Fitting a helical minibinder to a beta-lactamase surface

A patch of beta strands edged by loops poses a two-part chemical problem. A binder must cover the nonpolar side chains on the strands without stranding the polar side chains and backbone groups around them, which would otherwise hydrogen bond to water. Here the target is a beta-lactamase from a Cyclobacteriaceae bacterium, and the binder is a three-helix protein of 63 residues.

Target: MPSVTFDKSHELNFNGVTIVCDYFGGGHTPDNITIWIPSRKILFGGCLVKSLDSRNLGNIEDAVISDWAETVSNLKESYQSALIVVPGHGRIGGAELLTHTIELATAAKNSDN

Starting binder: MSDSESRRRIARALLEKIRELISIEDDEDAEEKMREVAELNDRVNYGDFADVLAEVARESRRR

Here is the predicted structure of the unmutated complex.
Amino acid sequence: MPSVTFDKSHELNFNGVTIVCDYFGGGHTPDNITIWIPSRKILFGGCLVKSLDSRNLGNIEDAVISDWAETVSNLKESYQSALIVVPGHGRIGGAELLTHTIELATAAKNSDN
Amino acid sequence: MSDSESRRRIARALLEKIRELISIEDDEDAEEKMREVAELNDRVNYGDFADVLAEVARESRRR
């Protein structure tokens, strides 16, 4: 029997406007989403994605630390064409915010010992 | 308040902010709108937003 996919994607097409809502897995929360706007190549990551000025993951009370780096890695792989990446807080940038977040999440996983 | 009604209202606000953003040509105005979208993004889960997108799609077909 086919298995349920472990990611979810929903697309709205309305008057030439396309918006994609995705769930790539847990990170900042178990149910954090991302929003992709292909016409402008803008990726909204929310608090799943950290700005370059962030030194750590911030509030991790509800976080899924074990999955966070993989979640953002899959996000980065899926949206390699992103021109603009918007974090939950701090300065807007590009794909380098995804790499930065993966580094922070990996460090947090290792040092949580 | 109704938690479902409140979550749906936030999801509709998020959709409207995104629609406004797509229309903006001035980079400075676009940046401010992107921050507004980012703030709402954290208050929405997949189910609520997907439901609103489906609702809006059906409304547009009934005109």
């Amino acid at each position: 029997m086919p298995s349920v996919t472990f990611d979810k994607s929903h697309e709205l097409n309305f008057n030439g406007v396309t918006i994609v809502c995705d769930y790539f897995g847990g990170g900042h929360t178990p149910d954090n989403i991302t929003i992709w706007i292909p016409s402008r190549k803008i990726l909204f990551g929310g608090c799943l994605v950290k700005s370059l000025d962030s030194r750590n993951l911030g509030n991790i009370e509800d976080a899924v630390i074990s999955d966070w780096a993989e979640t953002v890695s899959n996000l980065k792989e899926s949206y390699q064409s992103a021109l603009i990446v918007v974090p939950g807080h701090g300065r807007i940038g590009g794909a380098e915010l995804l790499t930065h977040t993966i580094e922070l999440a990996t460090a947090a996983k290792n040092s949580d010992n | 308040m109704s938690d479902s009604e409140s979550r749906r209202r936030i999801a509709r606000a998020l959709l409207e902010k995104i629609r406004e953003l797509i229309s903006i040509e001035d980079d400075e105005d676009a940046e401010e709108k992107m921050r507004e979208v980012a703030e709402l993004n954290d208050r929405v889960n997949y189910g609520d937003f997907a439901d609103v997108l489906a609702e809006v799609a059906r409304e547009s077909r009934r005109r």

All structures and outcomes below are computational predictions, not experimental measurements. Each mutant is made from, and compared with, the best design so far. Changes are always in the binder, and its partners are marked as target residues.

Mutant 1 combines E31→F in helix 2 with Y46→L, L53→F and A57→G in helix 3. Y46 lies against target K8, S9, H10 and C21, hydrogen bonding to the backbone of S9 and H10. L53 touches target H10 and L12, while E31 and A57 make only marginal contact. The mutant ranks worse and is dropped. F31 reaches target I92 and F53 meets L12 and C21, but L46 leaves the tyrosine's site for target Y23 and I33. That shift may be costly, as may a helix-destabilizing glycine.

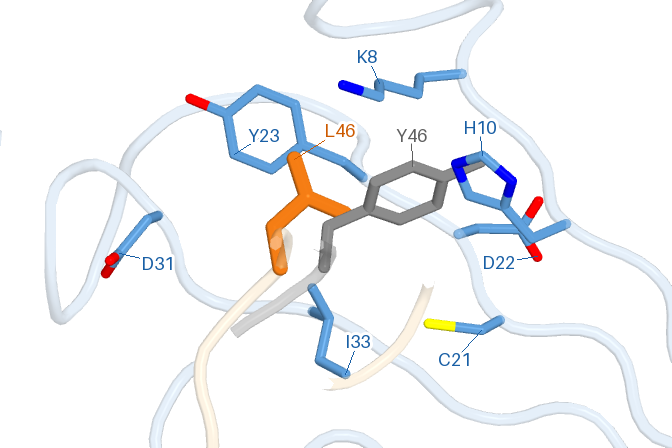
Y46→L near target K8, H10, Y23 and I33, with the old side chain gray, the new one orange and target residues blue. These views use one predicted model apiece and draw its polar contacts as dashes; the text goes by what most predictions agree on, which may be fewer bonds.

Mutant 2 pairs A38→Y with Y46→F. A38, in helix 2, grazes target F44, V86 and P87, and Y46 holds the strand contacts just described. The predicted loss is large, and no reliable bound arrangement emerges. Tyrosine may be too bulky at 38, but this mutant cannot separate the two changes.

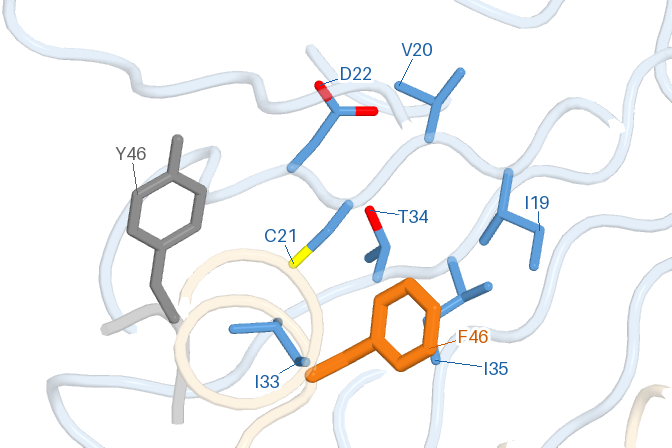
Y46→F, laid onto the earlier pose, near target C21, D22 and I33.

Mutant 3 carries M34→L and V44→L. M34 reaches from helix 2 into a nonpolar cluster of target I42, F44, V86 and I92, and V44, in a loop, rests on target I33. The pair is predicted to weaken binding. L44 keeps its partner, but L34 loses target V86, perhaps because branched leucine lacks methionine's reach.

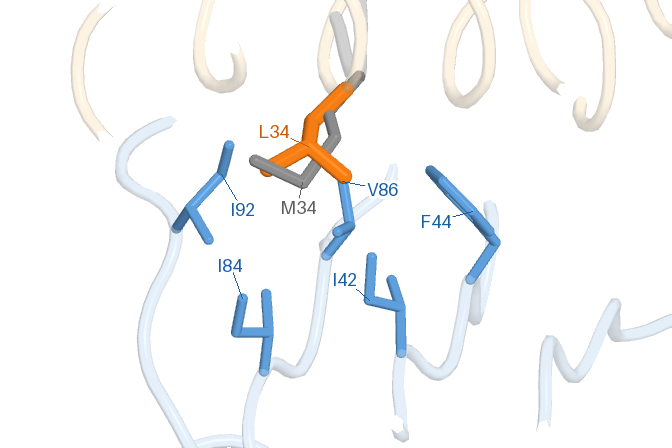
M34→L among target I42, F44, V86 and I92.

Mutant 4 introduces L15→M, A30→S, E31→Q and N41→D. L15 in helix 1 touches target L12, N41 in helix 2 touches target I35, and A30 and E31 skim target R40 and I92. It ranks far worse, with no dependable pose. Burying a charge at 41 is one possible cause.

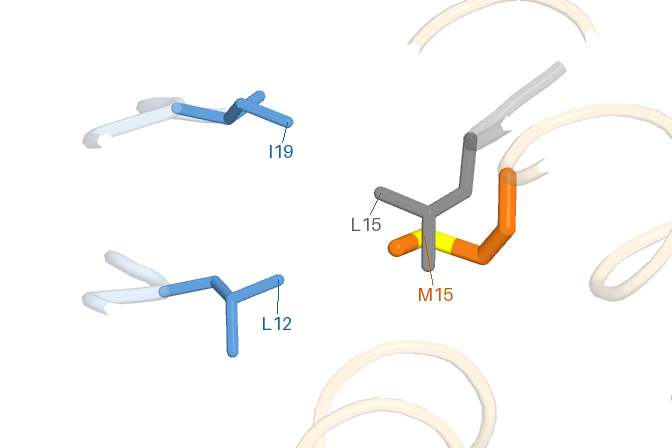
L15→M, laid onto the earlier pose, beside target L12 and I19.

In mutant 5, A38→H and V44→M replace the alanine near target P87 and the valine on target I33. Together they are predicted to be very harmful. H38 hydrogen bonds to the backbone of target G88, but M44 finds no stable partner and binder D42 loses its bond to the backbone of target C47. The new bond apparently cannot repay these losses.

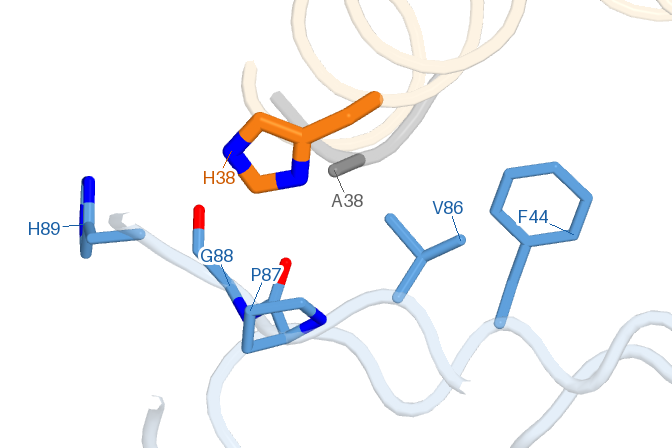
A38→H near target F44, V86, P87 and G88.

Mutant 6 makes Y46→F alone, removing the hydroxyl from the residue that spans target K8, S9, H10 and C21. This is predicted to strengthen binding, and it becomes the best design so far. F46 gives up the backbone hydrogen bonds but keeps those neighbours and adds target D22 and Y23, while binder N41 gains a bond to the backbone of target I33. The ring seems to matter more than the hydroxyl, and A38→Y becomes the likely problem in mutant 2.

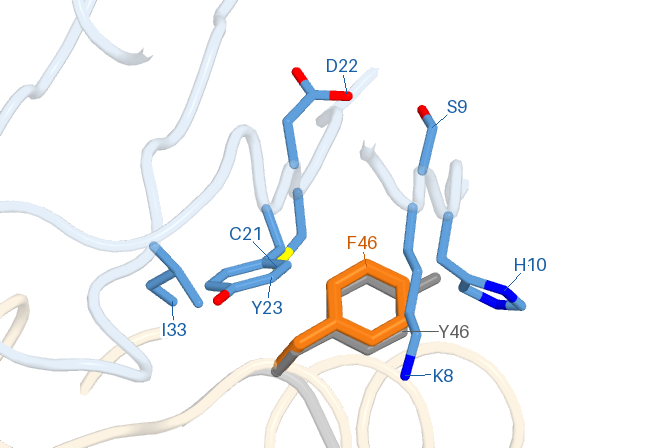
Y46→F among target K8, S9, H10, C21, D22 and Y23.

Mutant 7 tests S60→W, where the serine near the end of helix 3 touches target F14. It ranks far worse. The tryptophan makes no lasting target contact, and binder N41 loses its new bond. The large ring may be unable to fit where serine sat.

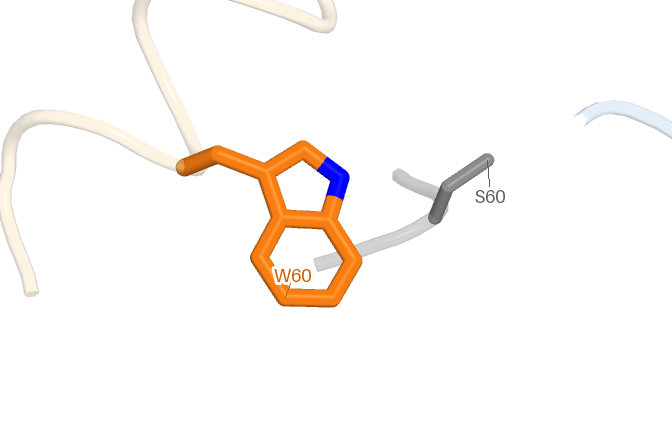
S60→W, with the old binder laid onto the new pose and no target residue close enough to draw.

Mutant 8, N45→S, shortens a loop residue lying against target D31. Predicted binding is about the same, and N45 stays. Serine only brushes target D31 and I33, suggesting that the asparagine's contact contributes little.

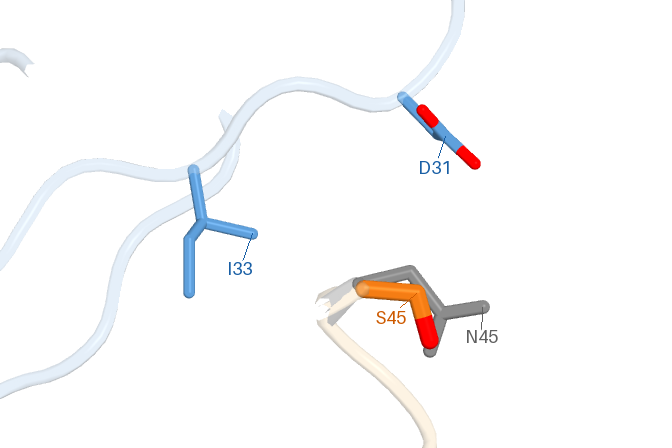
N45→S beside target D31 and I33.

Mutant 9, F46→I, replaces the ring that covers target K8 to H10 and C21 to Y23. The result is a large predicted loss. Much like leucine earlier, isoleucine settles elsewhere, against target F6, Y23, D31 and I33. Being nonpolar is evidently not enough, and this site probably needs a flat ring.

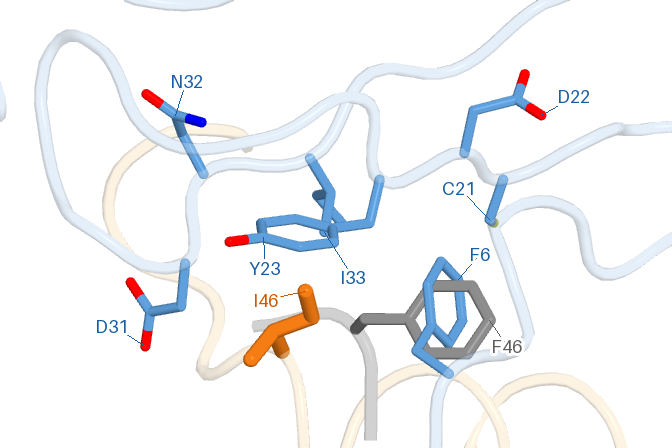
F46→I near target F6, Y23, D31 and I33.

Mutant 10 joins I18→P to M34→Q. I18 in helix 1 rests on target I19, I35 and I37, and M34 occupies its nonpolar cluster. The mutant ranks far worse and cannot be placed reliably. Proline tends to break helices and glutamine brings a polar amide into an oily site, so either could be responsible.

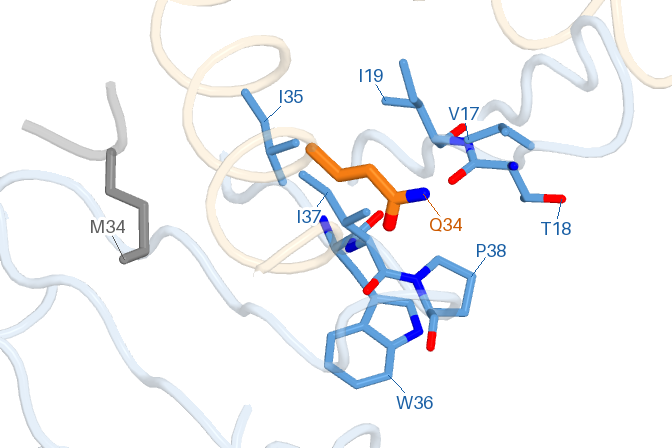
M34→Q, laid onto the earlier pose, with target V17, I19, I35 and I37.

Mutant 11 has I22→Y and N41→M. I22 in helix 1 touches target V17 and I37, with its backbone bonded to target R40. N41 bonds to the backbone of target I33 and touches G46. Binding is predicted to weaken. Y22 bonds to the backbone of target T18, and M41 spreads over target I33 to I35, F44 and G46. However, both original bonds disappear, as does the one from binder D42 to target C47, which may outweigh the added packing.

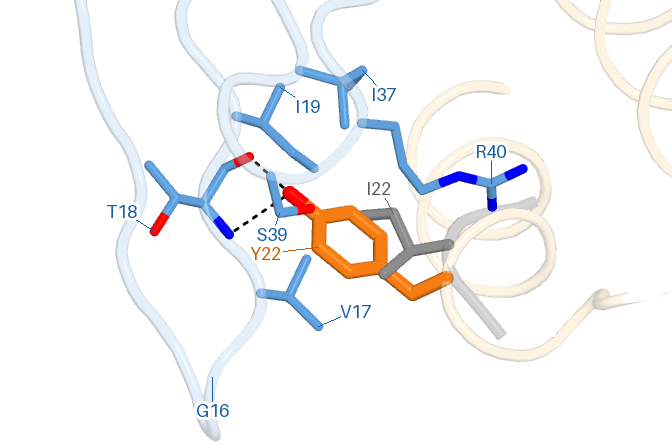
I22→Y near target V17, T18, I37 and R40.

Mutant 12, L53→Q, puts a polar group where leucine meets target H10 and L12. The change is predicted to be harmless but brings no gain, so it is not kept. Q53 retains only target L12, while helix 1 gains contact with target F14 and N15 and loses some with I35 and I37. These shifts may offset one another.

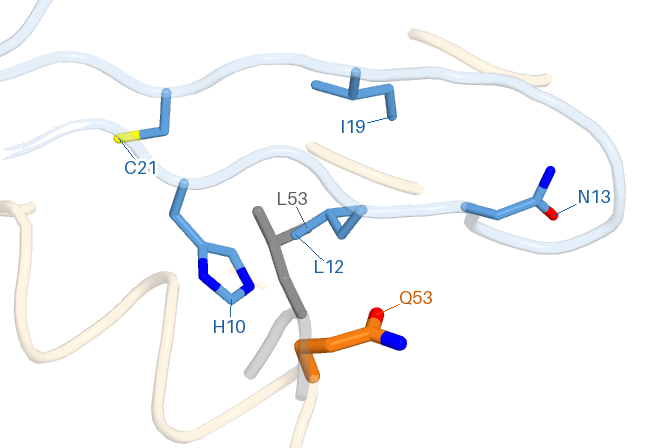
L53→Q near target H10 and L12.

Mutant 13 makes M34→S and A38→S, at the nonpolar cluster and beside target P87 and G88. The predicted loss is large, with no trustworthy pose. Serine at 34 would probably leave the cluster uncovered, although the effect at 38 is not isolated.

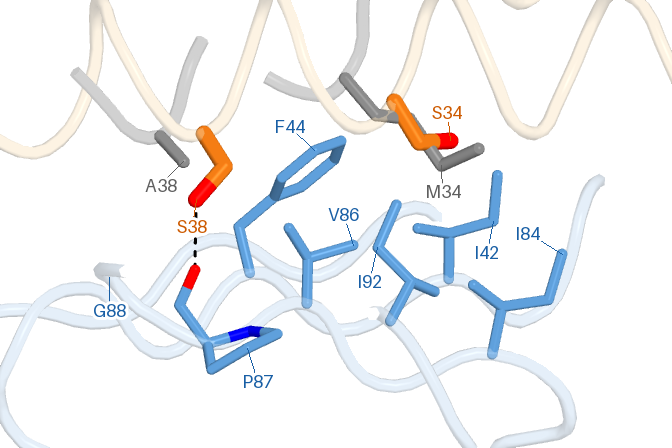
M34→S and A38→S near target I42, F44, V86, P87 and I92.

Mutant 14 combines A30→L in helix 2 with A54→D in helix 3, where the alanines scarcely reach target R40 and H10, respectively. It ranks better, and both changes are carried forward. L30 lies against target R40, presumably along its hydrocarbon stem, and D54 hydrogen bonds to target H10. Each suits its partner, and either or both may explain the gain.

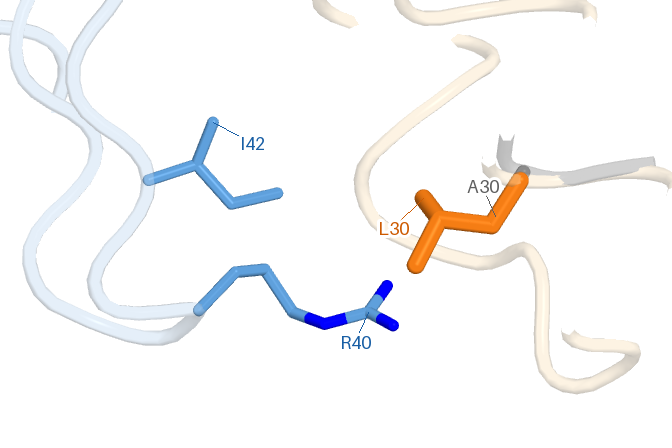
A30→L beside target R40 and I42.

Mutant 15, V44→I, adds one carbon to the loop residue on target I33. It is predicted to be harmful. I44 keeps the same partner, so the contacts offer little explanation, though leucine and methionine here also appeared in poorer mutants.

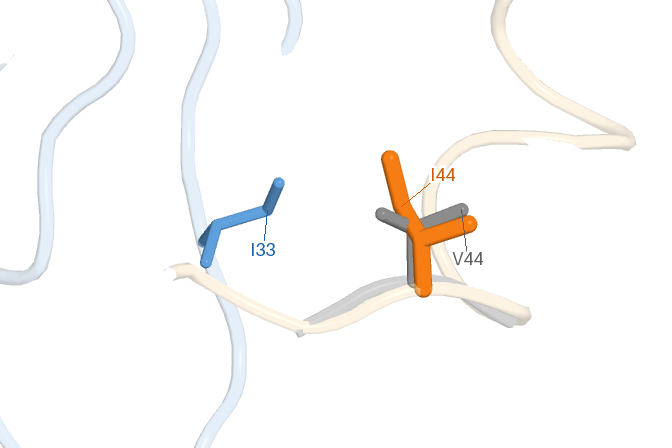
V44→I against target I33.

Mutant 16, L53→M, again alters the residue on target H10 and L12. The ranking is essentially unchanged, and leucine stays. M53 extends to target E11 and I19, but binder V56 loses target L12. As with glutamine, the position appears tolerant.

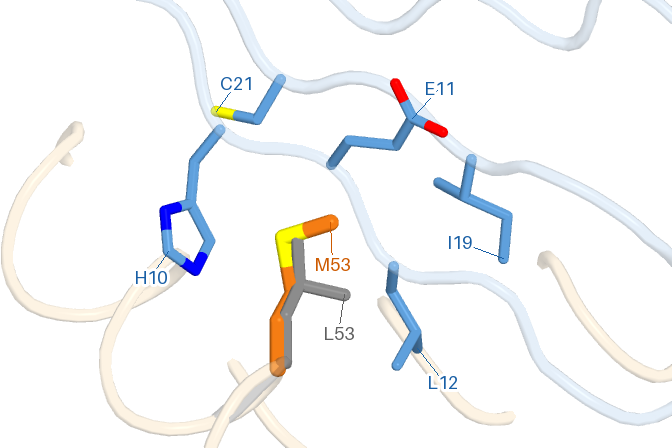
L53→M among target H10, E11, L12 and I19.

Mutant 17 brings together R19→L and S23→R in helix 1 with L53→M and S60→A in helix 3. R19 and S60 touch target F14, S23 grazes target R40, and L53 meets target H10 and L12. The set yields a predicted gain and is kept. L19 covers target F14 and I19, A60 stays on F14, R23 remains marginal, and M53 repeats its wider contacts. Since L53→M alone was neutral, less polar surroundings for target F14 are a plausible explanation, though no single change can be credited.

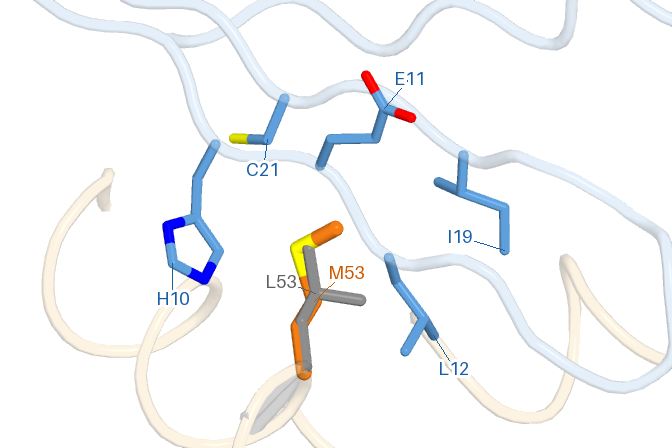
L53→M with target H10, E11, L12, I19 and C21.

Mutant 17 is the best design overall, carrying R19→L, S23→R, A30→L, Y46→F, L53→M, A54→D and S60→A. It ranks far better than the start, and its interface is predicted with confidence.

Final binder: MSDSESRRRIARALLEKILELIRIEDDEDLEEKMREVAELNDRVNFGDFADVMDEVAREARRR

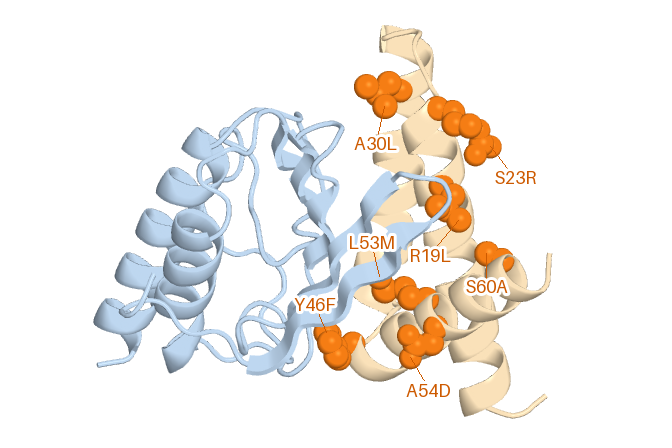
The final complex, with the target pale blue, the binder pale orange and side chains that differ from the start as orange spheres.

For this target, the predictions favor nonpolar coverage of the strands, edged by hydrogen bonds. The clearest preference is an aromatic ring at binder position 46, with phenylalanine ahead of tyrosine. Binder I18 and I22 cover target I19 and I37, M34 fills the cluster around target F44 and V86, and V44 rests on target I33. Polar N41 and D42 bond to the target backbone, and the binder backbone around 21 to 24 holds target R40. Leucine at 19 and 30, aspartate at 54 and alanine at 60 are favored, but only as parts of combinations, while 45 and 53 tolerate some variation.

The predictions argue against isoleucine at 46, tryptophan at 60 and enlarging V44. Less directly, since these changes were never made alone, they discourage replacing M34, A38 or N41 and putting proline into helix 1. Extra contacts by themselves are no guarantee of a predicted gain, especially when existing ones are displaced.